The target is a bacterial nucleotidyltransferase domain-containing protein.

Target sequence: MIKQKYQKELNKLSKQIIENYKPEKIILFGSLANGKIGEDSDIDLLVVKNTKKDYWQRVKDISKAIGNISIDVPKDIINITPKELKHRLSIGDYFVKDIINHGKVIYEKH

Starting nanobody, numbered sequentially along the chain: EVQLVESGGGLVQAGGSLRLSCVASGIIDEDSLRAWYRQPPGNERDWVATIMDDGPYYADSVKGRFTVSRDNAKNTLYLQMNSLEPEDTATYYCWDFQNDIWGQGTLVTVSS

Here is the predicted structure of the unmutated complex.
């Protein structure tokens, strides 16, 4: 079934990010977070990690963390630091606010 | 349709324990990803724990005190809450990923 497929792919992707990138938080958003899972759905994740690296270095680190693992559905991984997240919320960034309000936290470390 | 029903909430003294249950009914997928959340009075819903294939993940505020477990024969997810603190007072919800459904919630009140 399509929902079971997306769940398996979400678990695979999440495991790689948790183990190899070691973020503080992962938030699922978009159609997967709202139960509207279809053939054209993406896995949409907001990945929060406290680091001094800039955005593009974080993109590279996440790509390395995922490695050569085959993810059989489209994915959209957005990365942000806690400081950037606080700033975006303070200025009313609608996109980030929507993720926080309607997304599902699936992982958070201490 | 799948329905989730939480139970086991109540009033408990600080330091006490409670076990919450989340029973899934209807035509269900036992393998669906599930999570516990809580909503303190007047506050936003907070993440508590996620049950994935490779094991549970816990929020820092509950780690070491709360334990999730699953009984597939009963289609029930449990949240064992030990060493309860007044800050744990909240309505606790379970969520099912595949169906995007929530239970009605069960209220936990921890008195000092």

Every structure and outcome here is a computed prediction, and none is a laboratory measurement.

## Leu33Val

The binder's Leu33, in CDR1, rests against the target's Gln7 and hydrogen-bonds to it through the backbone. If we swap in Leu33Val, is the predicted hold any different?

Yes, it weakens, and the starting design remains the template, our best so far. The variant cannot be placed reliably. Valine keeps the backbone but is shorter and branches earlier, so it may fit this spot poorly.

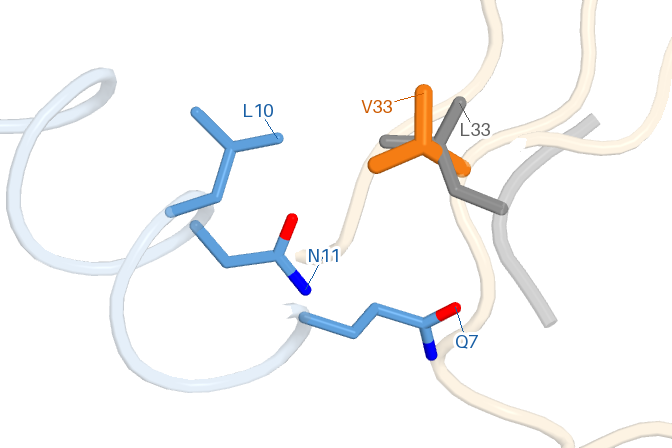
Leu33Val near the target's Gln7, Leu10 and Asn11, with the old side chain gray, the new one orange and target residues blue. Only one of the repeated predictions is pictured each time, with dashes for its possible hydrogen bonds; the text follows the consensus of the predictions, so the two can differ.

## Thr50Leu/Asp100Thr

Thr50 in CDR2 touches the target's Ile106 and hydrogen-bonds to its backbone. Asp100 in CDR3 lies against the target's Asn34 and Gly35 and forms a salt bridge with Lys104. Is Thr50Leu/Asp100Thr predicted to bind better?

No, worse, with no dependable pose. Leucine lacks a hydroxyl and threonine lacks a charge, so either mutation could cost a polar contact.

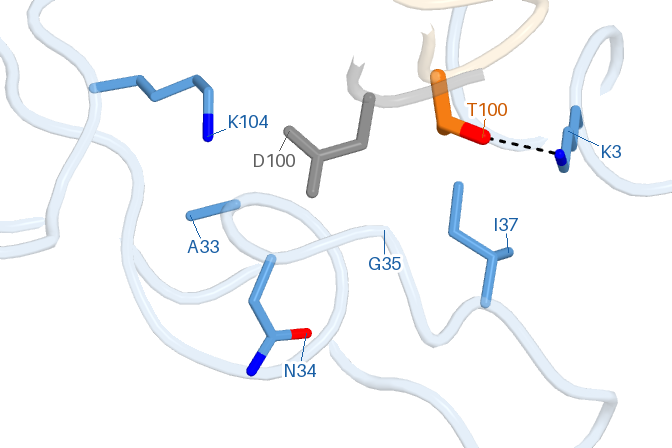
Asp100Thr near the target's Asn34, Gly35 and Lys104.

## Met52Ile/Asp100Asn

Met52 in CDR2 leans on the target's Ser14 and Ile106, while Asp100 pairs with its Lys104. True or false: Met52Ile/Asp100Asn changes predicted binding very little.

False; it improves, and this becomes the template. Ile52 meets the target's Asn11 and Lys15, and Asn100 trades the salt bridge for a hydrogen bond to the backbone of Asn34. The binder's Asp53 gains a salt bridge with Lys15, and its Asp54 no longer sits near the like-charged Glu19. Better charge pairing may help, though neither mutation can be credited alone.

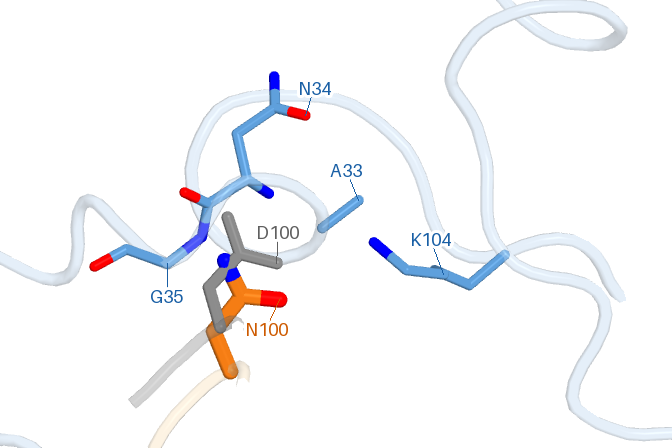
Asp100Asn beside the target's Asn34, Gly35 and Lys104.

## Asp31Pro/Ser32Arg

In CDR1, the backbone of Asp31 hydrogen-bonds to the target's Asn11, and Ser32 bonds to its Gln7. Does modelled binding survive Asp31Pro/Ser32Arg intact?

No, it weakens sharply, and no trustworthy pose emerges. Proline constrains the backbone and removes its amide hydrogen, while arginine brings bulk and positive charge toward a lysine-rich helix. Either might disturb the loop.

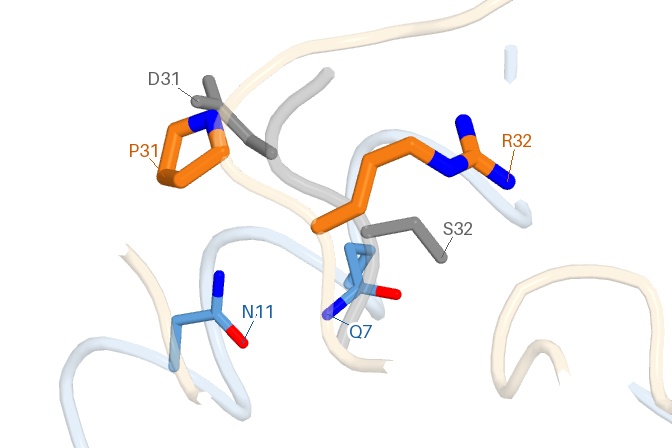
Asp31Pro/Ser32Arg near the target's Gln7 and Asn11.

## Phe97Tyr

Phe97 in CDR3 nestles among the target's Gln7, Leu10, Leu28, Leu32 and Ile37. With Phe97Tyr, is the binder expected to hold on any differently?

Yes, it loses hold, and its placement becomes uncertain. A hydroxyl at the tip of a rigid ring may find neither room nor a partner in this largely hydrophobic pocket.

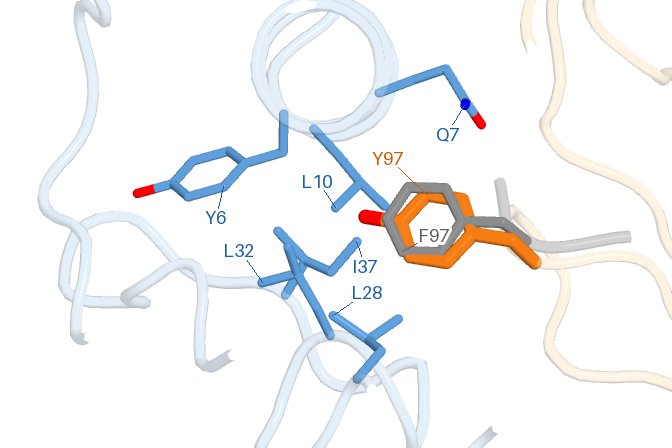
Phe97Tyr among the target's Gln7, Leu10, Leu28, Leu32 and Ile37.

## Asp31Glu/Ile52Val

The backbone of Asp31 bonds to the target's Asn11, and Ile52 touches both Asn11 and Lys15. Does Asp31Glu/Ile52Val improve predicted binding?

No, it is much worse, and the pose is unresolved. One side chain gains a carbon and the other loses one. Their fit against this helix may be exacting, but the two effects cannot be separated.

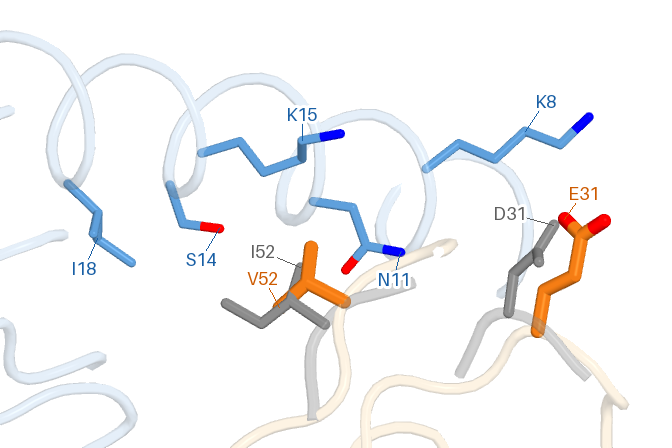
Asp31Glu/Ile52Val near the target's Lys8, Asn11 and Lys15.

## Leu33Thr/Phe97Met

Leu33 now touches the target's Ile106 while keeping its backbone bond to Gln7, and Phe97 occupies the pocket by Leu28. True or false: Leu33Thr/Phe97Met makes little difference to computed binding.

False; it deteriorates greatly, leaving no credible pose. Threonine branches early, as valine does, and methionine replaces a ring with a flexible nonpolar chain. Either could loosen the fit.

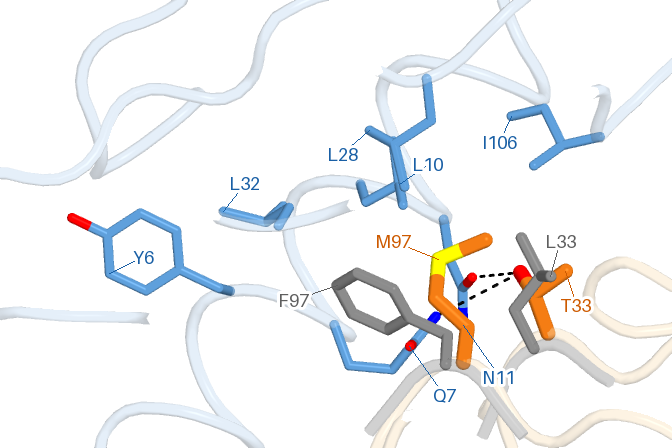
Leu33Thr/Phe97Met near the target's Gln7, Leu10, Leu28 and Ile106.

## Tyr57Phe

Tyr57 in CDR2 lies against the target's Ile18 and Tyr107. Does predicted binding come through Tyr57Phe intact?

No, it weakens, and the binder has no clear placement. Only the hydroxyl is removed, and it has no steady bond to the target in this template, so the contacts do not explain the loss.

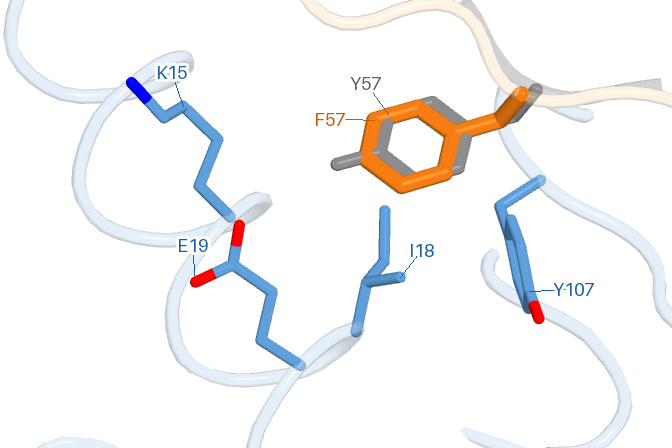
Tyr57Phe beside the target's Ile18, Glu19 and Tyr107.

## Tyr57Thr/Phe97Leu

Tyr57 covers the target's Ile18 and Tyr107, and Phe97 reaches its Leu10, Leu28 and Leu32. If we try Tyr57Thr/Phe97Leu, does the modelled hold change?

Yes, it falls a long way, with no reliable pose. Two rings give way to smaller side chains, plausibly shrinking the contact surface, though we cannot say which matters more.

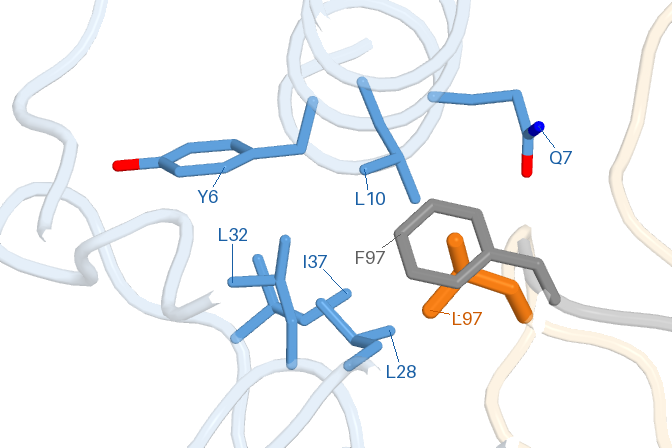
Phe97Leu among the target's Leu10, Leu28, Leu32 and Ile37.

## Leu33Ile/Tyr58Phe

Leu33 contacts the target's Gln7 and Ile106, while Tyr58 in CDR2 only grazes its Glu108. Is binding expected to be better with Leu33Ile/Tyr58Phe?

No, far worse, and the pose is in doubt. Isoleucine matches leucine in size but branches next to the backbone, echoing valine and threonine. That suggests shape matters at position 33, although Tyr58Phe may share the blame.

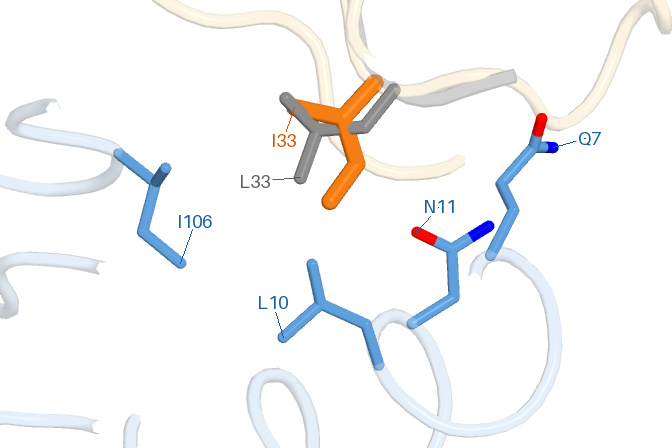
Leu33Ile near the target's Gln7, Leu10, Asn11 and Ile106.

## Thr50Trp

Thr50 sits against the target's Ile106, in a strand, and hydrogen-bonds to its backbone. True or false: Thr50Trp leaves predicted binding nearly unchanged.

False; it drops steeply, and no convincing pose is found. Tryptophan, like leucine earlier, removes the hydroxyl and adds bulk, probably where the two proteins approach too closely to allow it.

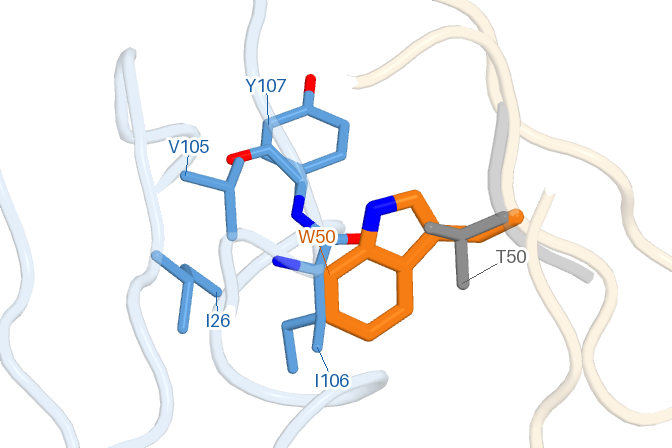
Thr50Trp, laid onto the earlier design's pose, near the target's Val105, Ile106 and Tyr107.

## Leu33Val with Ile52 and Asn100

Leu33 touches the target's Ile106 in this template, a contact it lacked at the start. Does computed binding survive Leu33Val in this setting?

No, it weakens greatly, again without a dependable pose. Valine alone has now lost in two backgrounds, strengthening the inference that leucine's reach and shape suit this position.

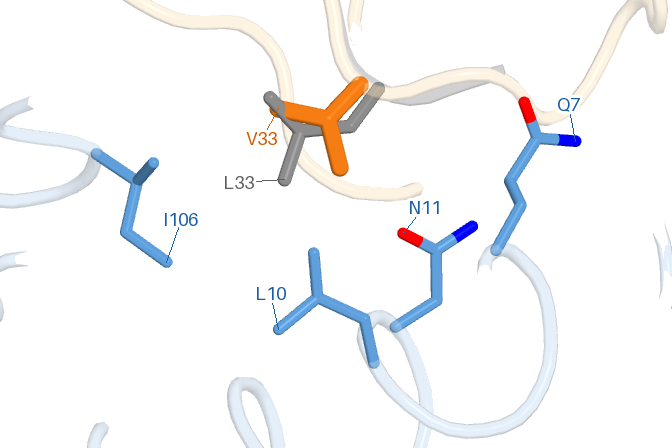
Leu33Val near the target's Gln7, Leu10 and Ile106.

## Gly55Ala

Gly55 in CDR2 makes no lasting contact with the target. If we swap in Gly55Ala, does the predicted grip differ?

Yes, it is better, and Ala55 joins the template. The new methyl group just brushes the target's Lys15, which hardly explains the gain. Alanine allows fewer backbone conformations than glycine, so it may steady the loop.

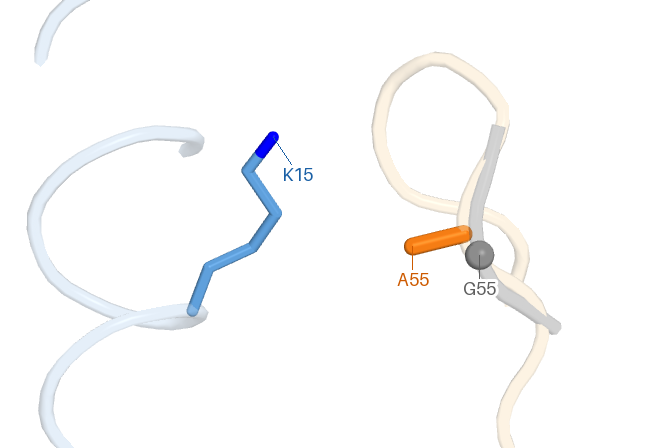
Gly55Ala beside the target's Lys15.

## Tyr58Trp

Tyr58 sits at the rim of the interface, in faint contact with the target's Glu108. Does Tyr58Trp give better modelled binding?

No, worse, so tyrosine stays. Tryptophan skims the target's Glu108 and Lys109 without engaging either firmly. The larger ring seems to add little, but the contacts do not show why it hurts.

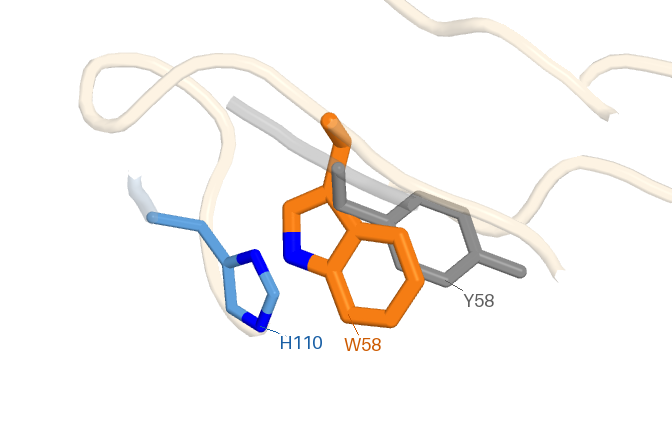
Tyr58Trp near the target's His110.

## Phe97Gln

Phe97 presses against the target's Gln7, Leu10, Leu28 and Leu32. True or false: Phe97Gln has little effect on predicted binding.

False; it improves greatly, giving a new template. Gln97 still touches the target's Leu28 and now hydrogen-bonds to Gln7 and the backbone of Leu32. Elsewhere, the binder's Asp31 gains a backbone bond to Gln7 as Ser32 and Leu33 lose their bonds to it, and Trp47 gains a bond to the backbone of the target's Ile106.

The pocket looks hydrophobic, yet it has polar partners. A flexible amide can apparently reach them in a way that tyrosine's rigid hydroxyl, or nonpolar methionine and leucine, cannot.

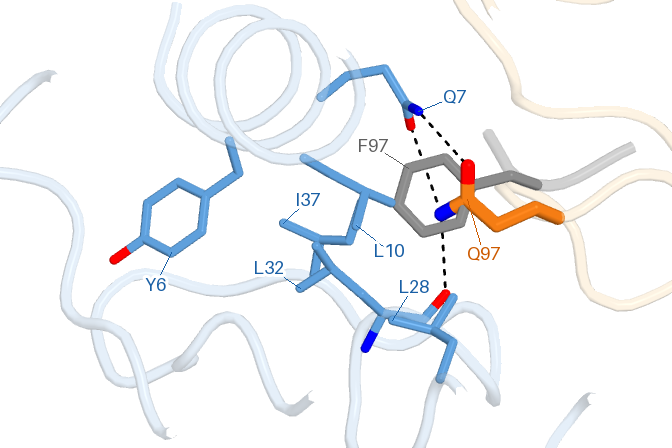
Phe97Gln among the target's Gln7, Leu28 and Leu32.

## Leu33Tyr

Leu33 now contacts just the target's Ile106. Is predicted binding still intact after Leu33Tyr?

No, it is much weaker, and leucine stays. Tyr33 touches the target's Leu10, Asn11 and Ile106 and hydrogen-bonds to Ser14 and the backbone of Leu10. However, the binder's Asp31 loses its salt bridge with Lys8, and Asn100 loses contact with the target's Ala33. The ring may push the binder out of position, so extra local contacts need not mean a better interface.

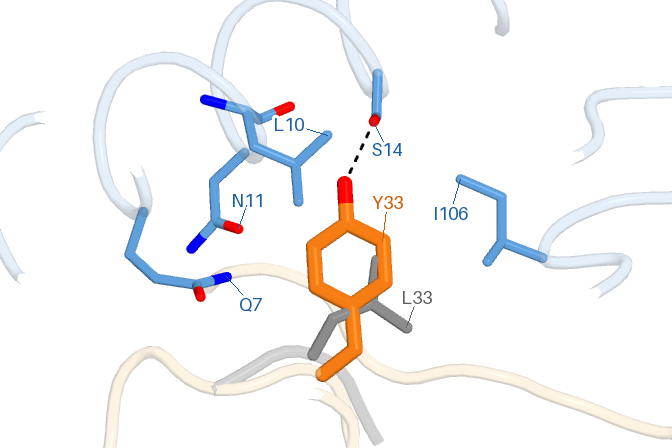
Leu33Tyr near the target's Leu10, Asn11, Ser14 and Ile106.

## Tyr57Phe with Ala55 and Gln97

Tyr57 now lies against the target's Lys15, Ile18 and Tyr107 and hydrogen-bonds to Glu19. With Tyr57Phe, is the expected hold any different?

Not really, and the template keeps tyrosine. Phe57 loses the hydrogen bond but preserves the ring's contacts, while the binder's Leu33 reaches the target's Leu10 and Asp60 pairs with Lys109. The hydroxyl seems dispensable here. Since the same mutation hurt earlier, its effect appears to depend on the surrounding design.

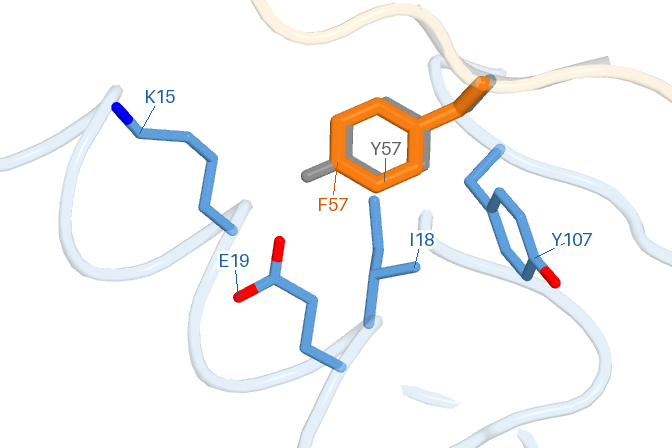
Tyr57Phe beside the target's Lys15, Ile18, Glu19 and Tyr107.

## Tyr57Asn

Tyr57 spans the target's helix, at Lys15, Ile18 and Glu19, and its strand, at Tyr107. Is the binder predicted to do better with Tyr57Asn?

No, far worse. Asn57 keeps touching the target's Tyr107 and bonds to the backbone of Ile106 and Glu108, but lets go of the helix. The binder's Trp47 loses Ile106 and Tyr107, and both it and Thr50 now bond to the backbone of Val105. This suggests slippage along the strand, and that an aromatic ring at 57 helps keep the binder aligned.

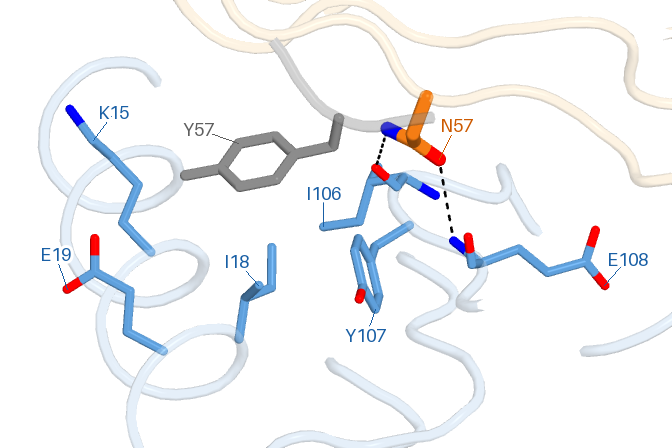
Tyr57Asn near the target's Ile18, Ile106, Tyr107 and Glu108.

## What the predictions favor

The best design carries Met52Ile/Gly55Ala/Phe97Gln/Asp100Asn. It has a confidently modelled interface and is predicted to bind far better than the start.

Final sequence: EVQLVESGGGLVQAGGSLRLSCVASGIIDEDSLRAWYRQPPGNERDWVATIIDDAPYYADSVKGRFTVSRDNAKNTLYLQMNSLEPEDTATYYCWDQQNNIWGQGTLVTVSS

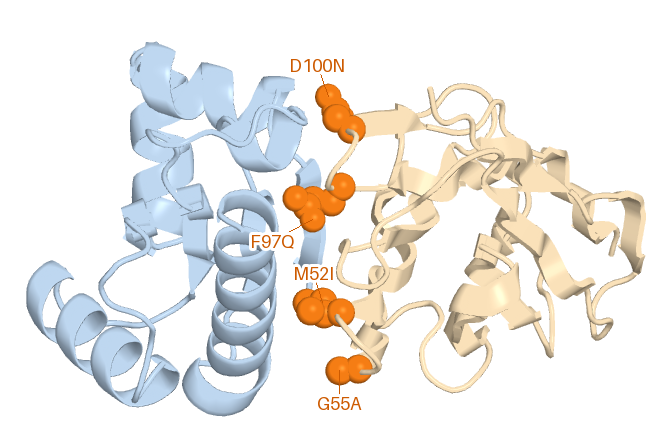
The whole final complex, with the target pale blue, the binder pale orange and side chains that differ from the start as orange spheres.

Along the target's strand from Lys104 to Glu108, the predictions favor aromatic cover and hydrogen bonds to the backbone. The binder's Tyr37, Trp47, Trp95 and Trp102 contribute here, though none was varied. Position 50 appears to need threonine's small, hydroxyl-bearing side chain.

Along the target's first helix, they favor acidic partners for lysines, with the binder's Asp31 meeting Lys8 and Asp53 meeting Lys15. Ile52 rests against this helix, alanine beats glycine at 55, and an aromatic ring at 57 links helix to strand. Leucine outperforms everything tried at 33.

In CDR3, they favor neutral amides. Gln97 gives the largest gain attributable to one mutation, bonding to the target's Gln7 and the Leu32 backbone. Asn100, introduced together with Ile52, ends up bonding to Lys104.

The predictions argue against early branching or a large ring at 33, bulk at 50, a small polar residue at 57, tryptophan at 58 and tyrosine at 97.